# Designing a nanobody against a bacterial toxin

The target is the toxin component of a toxin-antitoxin system from Actinomycetota, or possibly one domain of it. The site considered here combines strands with neighbouring helices and loops.

Target sequence: MNVLGEVLVEPNALKHGLSPEEVRYAWDTPIACRQRNGQDDPPIWIAVGVLPDGRLAELVAFEDRQGRWRVFHAMTPPTKKFQRELRLNRR

Starting nanobody: QVQLVETGGGLVQAGGSLRLSCAASGNIFSINLMGWFRQAPGKQRELVAAINSNGITLYADSVKGRFTISRDNTKGSVYLQMNSLKPEDTAVYYCAAYTLESLPRGGGYWGRGTQVTVSS

In silico complex, binder last:
């Protein structure tokens, strides 16, 4: 999961106030990740990772044809909808 | 549900070494990631090193090659071996742990911190 390939931060991932450096750090420190259910091509991956200051962020990415991870959504804190998709709110 | 206590801080001359230890108690088997953060006066808290339950590590660029994180999952302990210390490593070092339970708040469990001071 924490693949050593190049990580690219898409402009849309920055719209919620995280910097490219913060997004890359969180992608590199995942506490949970999962391939999104469905038939996306390329497959979509969702994750929760740790920001440099210790907050948690939700992240969405795909691997492009060159083997690079492209993060196109990132925000803090993770939403409840995102946590359910990642199955983090079970009792 | 997880309590963390740091030890091993102190005063050391530049070029020296220290080993930080973090003891976890409570629901230690639910911990997915542990790490060390540091905060110097007037600066933002920053990640120093992290290690997940599979042993995969991440280091801040400023400490790569000098610091080593390790983890004992059976004891819920994490360690930071700090070699070749520099005055710029001076900070309060905090142990942190993250579980699935901590996700709704966007944060983790934190220790009270231990001071590391590196004199020139």

Residues are numbered sequentially along each chain, without an antibody numbering scheme. All structures and binding effects here come from computation, not experiment. Each mutant is built on the best design so far, the baseline, and compared with it.

## The CDR3 loop

The starting nanobody has no reliable modelled pose, so its residues have no known contacts. How does G106A+G107L+G108L, replacing three CDR3 glycines, alter predicted recognition of the target? Recognition worsens, and the pose stays unresolved. Glycine allows turns that other residues resist, so the loop may be constrained, but no single mutation can be blamed.

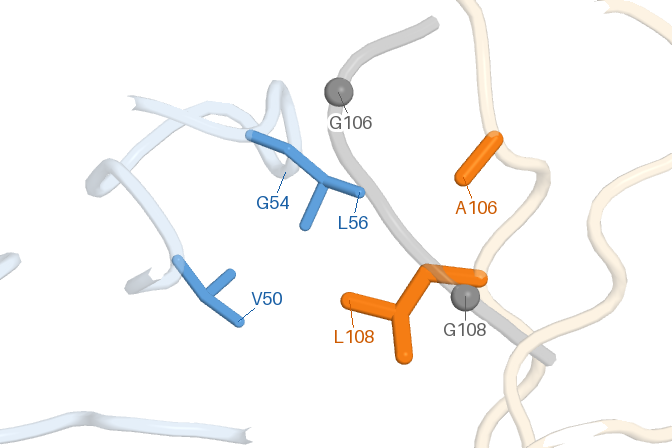
G106A and G108L near target V50, G54 and L56, with the old binder laid onto the new pose (old side chains gray, new ones orange, target residues blue). The close-ups each come from a single predicted structure, whose polar contacts are dashed; only those that persist from model to model count as bonds in the text.

Is G106T, which replaces only the first glycine, a poorer binder than the baseline? No, it is predicted to be equivalent. The threonine makes no lasting target contact, and the baseline stays.

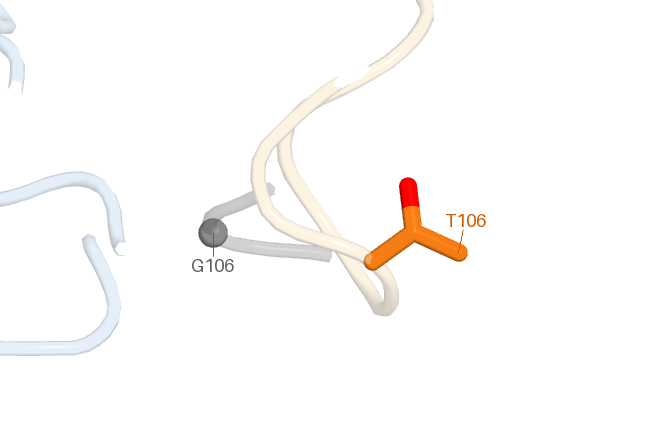
G106T, with the old binder laid onto the new pose and no target residue close enough to draw.

Would G108Y, putting an aromatic ring at the last glycine, bind less well? Yes, less well by prediction, again without a dependable pose. Both mutants with a bulky residue here fare worse, hinting that the position needs smallness or flexibility.

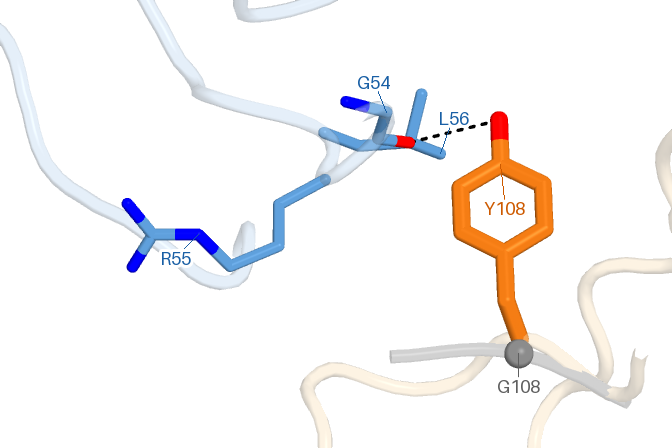
G108Y near target G54, R55 and L56, with the old binder laid onto the new pose.

What does L103T, a smaller and more polar side chain midway along CDR3, do to predicted affinity? It reduces it. Lost hydrophobic surface is a plausible cause, though there is no settled pose to check.

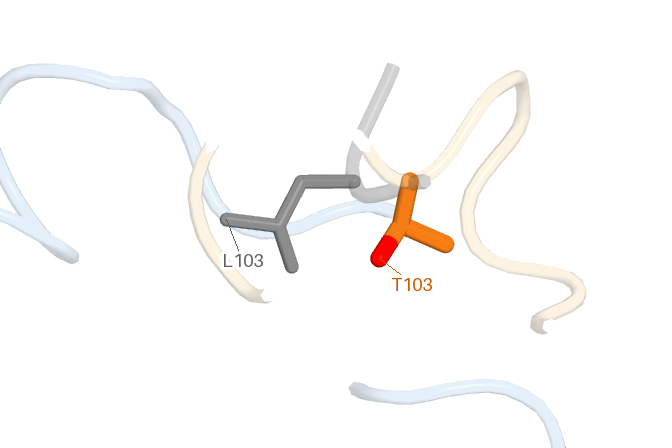
L103T, with the old binder laid onto the new pose and no target residue within drawing range.

How does Y98R, trading a ring for a positive charge early in CDR3, alter modelled recognition? It worsens. The placement remains uncertain, so contacts offer no explanation.

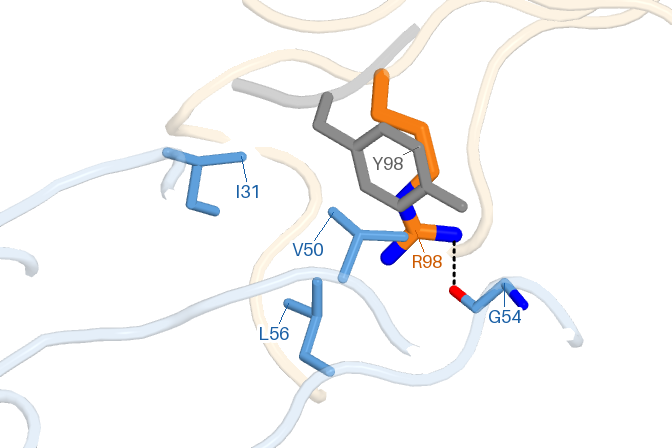
Y98R with target I31, V50, G54 and L56.

Is S102T, which adds a methyl group to a CDR3 serine with no assigned contacts, a poorer binder? No, it is predicted to be better, and it becomes the baseline. A pose now emerges in which T102 just grazes target L56. So light a touch explains little; the branched side chain may instead steady the loop.

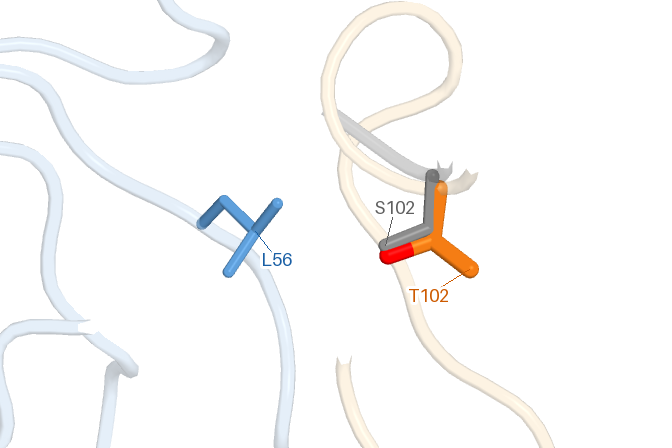
S102T beside target L56.

## CDR1 and CDR3 around target I31

In this baseline, binder Y98 rests against target I31, V50 and L56, and both touches G54 and hydrogen-bonds to its backbone. Would Y98K bind less well? Yes, far less well in the model, and the pose is no longer trustworthy. Like arginine, lysine probably suits this hydrophobic patch poorly, bringing a charge and no broad ring to cover it.

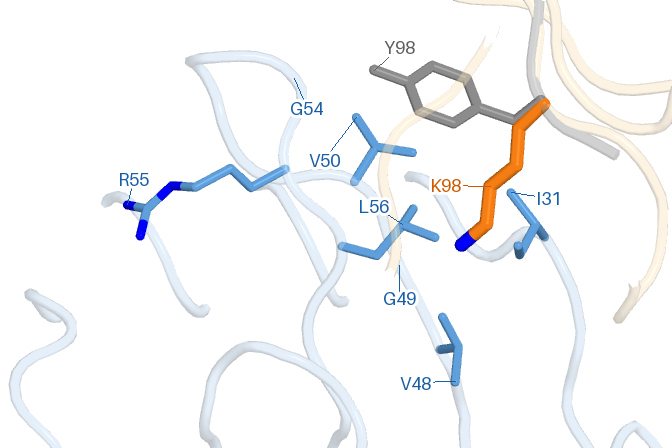
Y98K laid onto the earlier pose, among target residues including I31, V50, G54 and L56.

Binder N32, in CDR1, lies against target I31 and hydrogen-bonds to its backbone. What does N32I do to predicted affinity? It reduces it sharply, leaving no reliable pose. Isoleucine's side chain cannot form that bond, which may matter more than added hydrophobic surface.

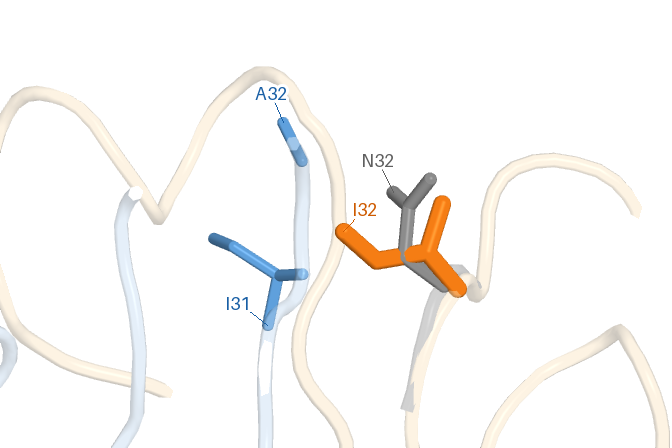
N32I laid onto the earlier pose, beside target I31 and A32.

Binder L100, in CDR3, only brushes target A32. How does L100Y alter computed recognition? It worsens greatly, and the binder loses its defined placement. The ring may be the wrong size or shape here, since a light contact need not mean spare room.

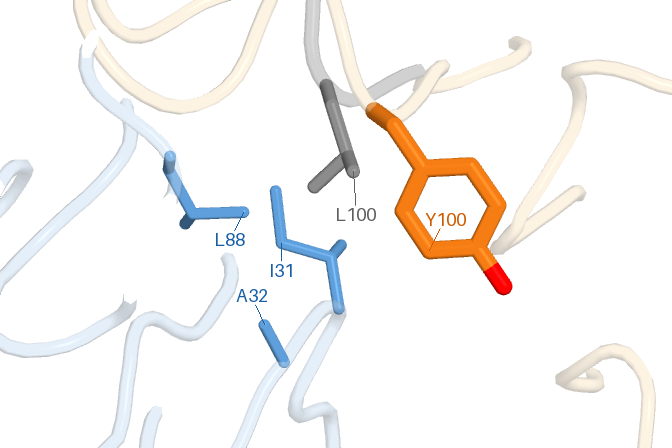
L100Y laid onto the earlier pose, near target I31, A32 and L88.

Binder L103 sits against target I31, V48 and Q83. Is L103I a poorer binder? No, it is predicted to be far better, and it joins S102T in the baseline. I103 keeps those partners and also reaches target L56, P78 and L88. Isoleucine is as large as leucine but branches closer to the backbone, a shape that seems to fit this largely hydrophobic hollow. Threonine branches similarly but was unfavorable, so size and hydrophobicity probably count too.

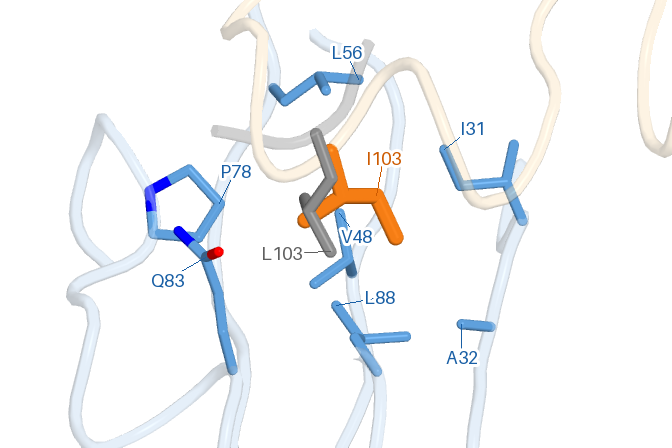
L103I among target I31, A32, V48, L56, P78, Q83 and L88.

Binder L100 now presses against target A32. Would the same swap here, L100I, bind less well? Yes, it is expected to. I100 still meets A32, but the nanobody's framework residue F37 loses contact with target P52. The new shape may shift the whole binder, and leucine remains preferable to both replacements.

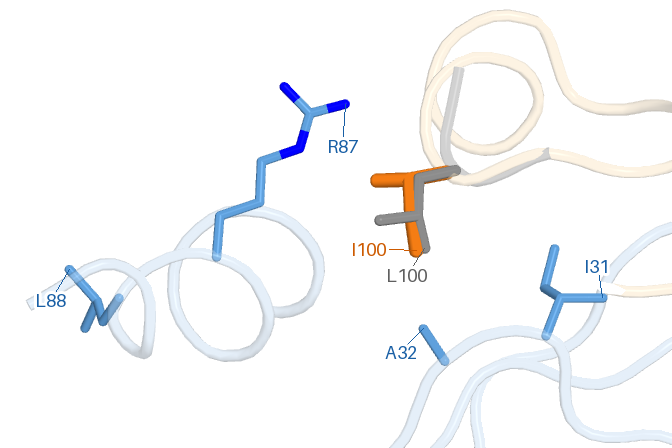
L100I near target I31, A32, R87 and L88.

Binder L33, in CDR1, contacts target I31 and V50. Y98 lies on those residues and L56 while bonding to the G54 backbone, and I103 occupies its hollow. What does L33R+Y98K+I103F do to predicted affinity? It reduces it severely, and no credible pose remains. Y98K alone was very damaging earlier and could suffice, so the separate effects of L33R and I103F are unknown.

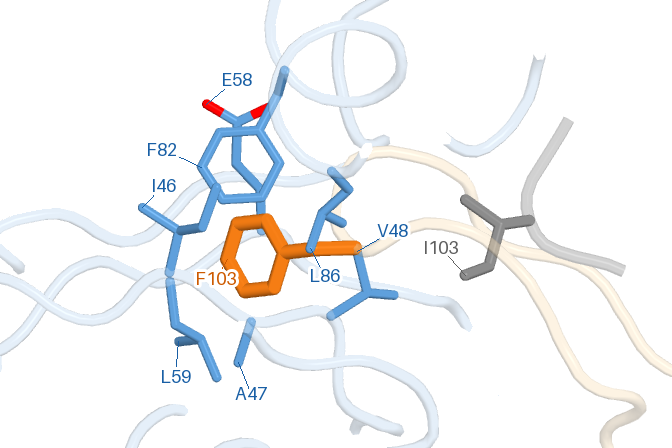
I103F laid onto the earlier pose, among target residues including I46, V48, L59, F82 and L86.

## CDR2 and the neighbouring loops

Binder N52 and I56, in CDR2, make no steady target contact, while G107 in CDR3 skims target L56. How does N52Q+I56R+G107T alter predicted recognition? It improves, and all three mutations enter the baseline.

Q52 lies against target P30 and hydrogen-bonds to its backbone, R56 lightly touches target V3, and T107 hydrogen-bonds to the backbone of target G54. Binder L33 gains target T29, while I103 loses target L56. Glutamine's extra reach and threonine's hydroxyl plausibly help, but the credit cannot be divided.

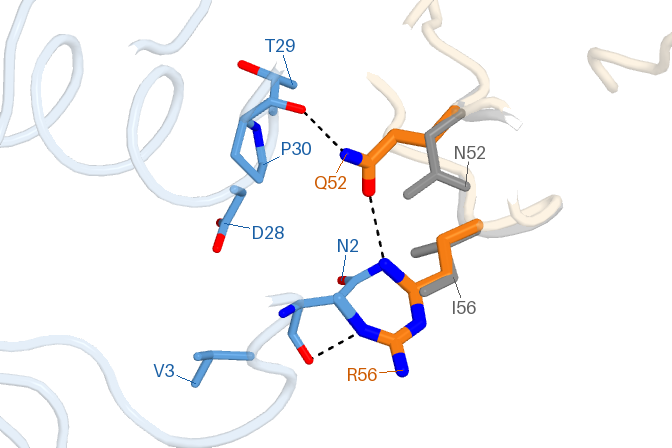
I56R and N52Q near target N2, V3, D28, T29 and P30.

Binder Y98 still covers target I31, V50 and L56 and bonds to the G54 backbone. Is Y98S a poorer binder? Yes, far poorer by prediction, with no dependable pose. Serine is uncharged and keeps a hydroxyl, so charge cannot be the whole story at this position. All three replacements lack the ring, which likely provides both packing and reach.

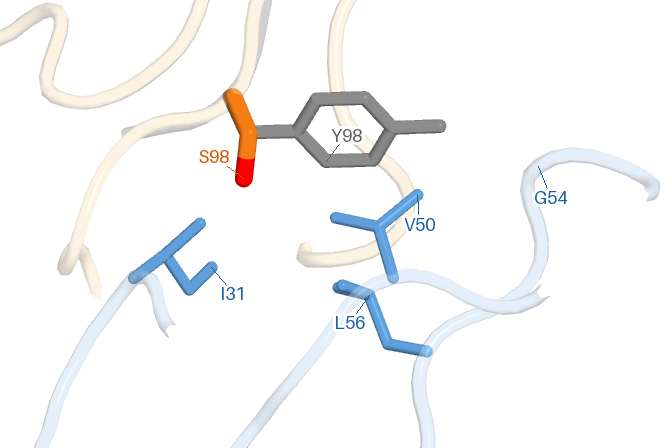
Y98S laid onto the earlier pose, with target I31, V50, G54 and L56.

Binder L33 now spans target T29, I31 and V50. Would L33N bind less well? Yes, much less well in the model. N33 retains only I31. Elsewhere, binder F37 loses target P52, Q52 loses its bond to target P30, and I103 loses target L88. A polar amide seems unable to replace leucine's hydrophobic packing, and the disturbance spreads across the interface.

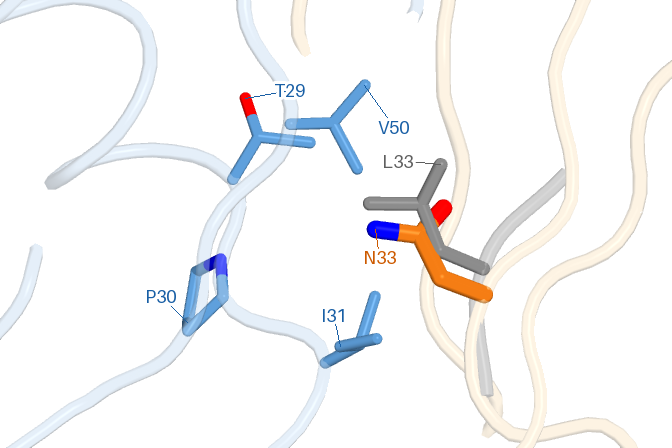
L33N near target T29, P30, I31 and V50.

Binder N54, in CDR2, has no persistent target contact. What does N54Y do to predicted affinity? It leaves it about the same. The tyrosine finds no steady partner either, and the baseline is kept.

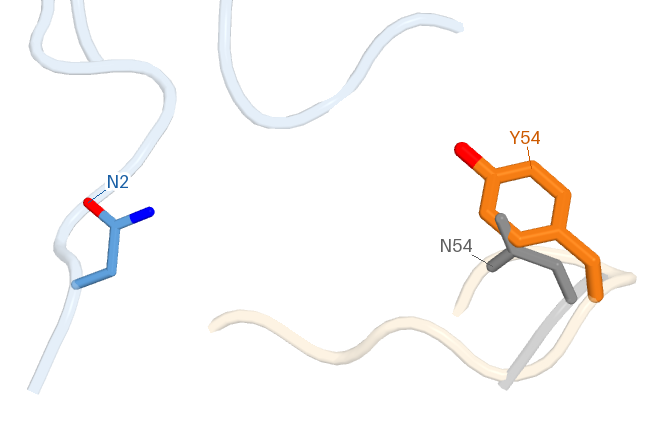
N54Y near target N2.

## The whole interface

The best design overall carries N52Q+I56R+S102T+L103I+G107T. It is predicted to bind far better than the starting nanobody, with a confidently modelled interface.

Final nanobody: QVQLVETGGGLVQAGGSLRLSCAASGNIFSINLMGWFRQAPGKQRELVAAIQSNGRTLYADSVKGRFTISRDNTKGSVYLQMNSLKPEDTAVYYCAAYTLETIPRGTGYWGRGTQVTVSS

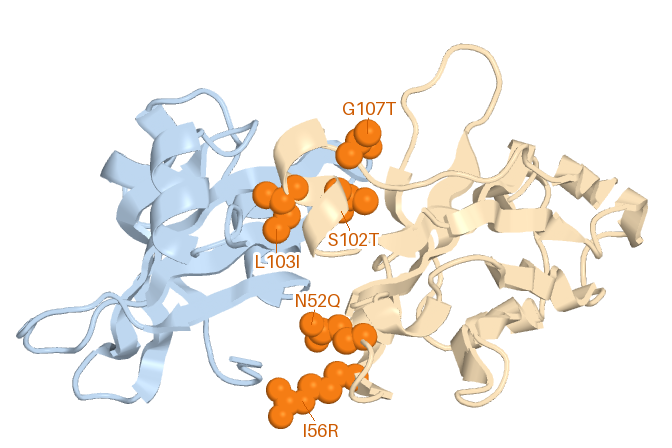
The final complex, with the target pale blue, the binder pale orange and side chains that differ from the start as orange spheres.

The predictions favor hydrophobic cover for the target's I31, V48, V50 and L56. On the binder, that means leucine at 33, tyrosine at 98 and isoleucine at 103, which also reaches target P78, Q83 and L88. Leucine is preferred at 100, now against target L88, and threonine at 102, perhaps for loop shape.

Around this core, the models favor hydrogen bonds to the target's backbone: binder Q52 to P30, and binder Y98 and T107 to G54. Binder G106 and L47 pair backbone to backbone with target L56 and P52, respectively. Asparagine is worth keeping at binder 32, although the final model shows only its packing on target I31. Other, untested positions contribute too: binder R45 bonds to the backbone of target D53, F37 covers target P52 through G54, and L58 meets target Y25, D28 and T29.

The predictions argue against charged or small polar residues at binder 98, small polar ones at 33 and 103, isoleucine at 32, tyrosine or isoleucine at 100, and bulk at 108. Larger side chains that find no partner, as at binder 54 and 106, bring no predicted gain.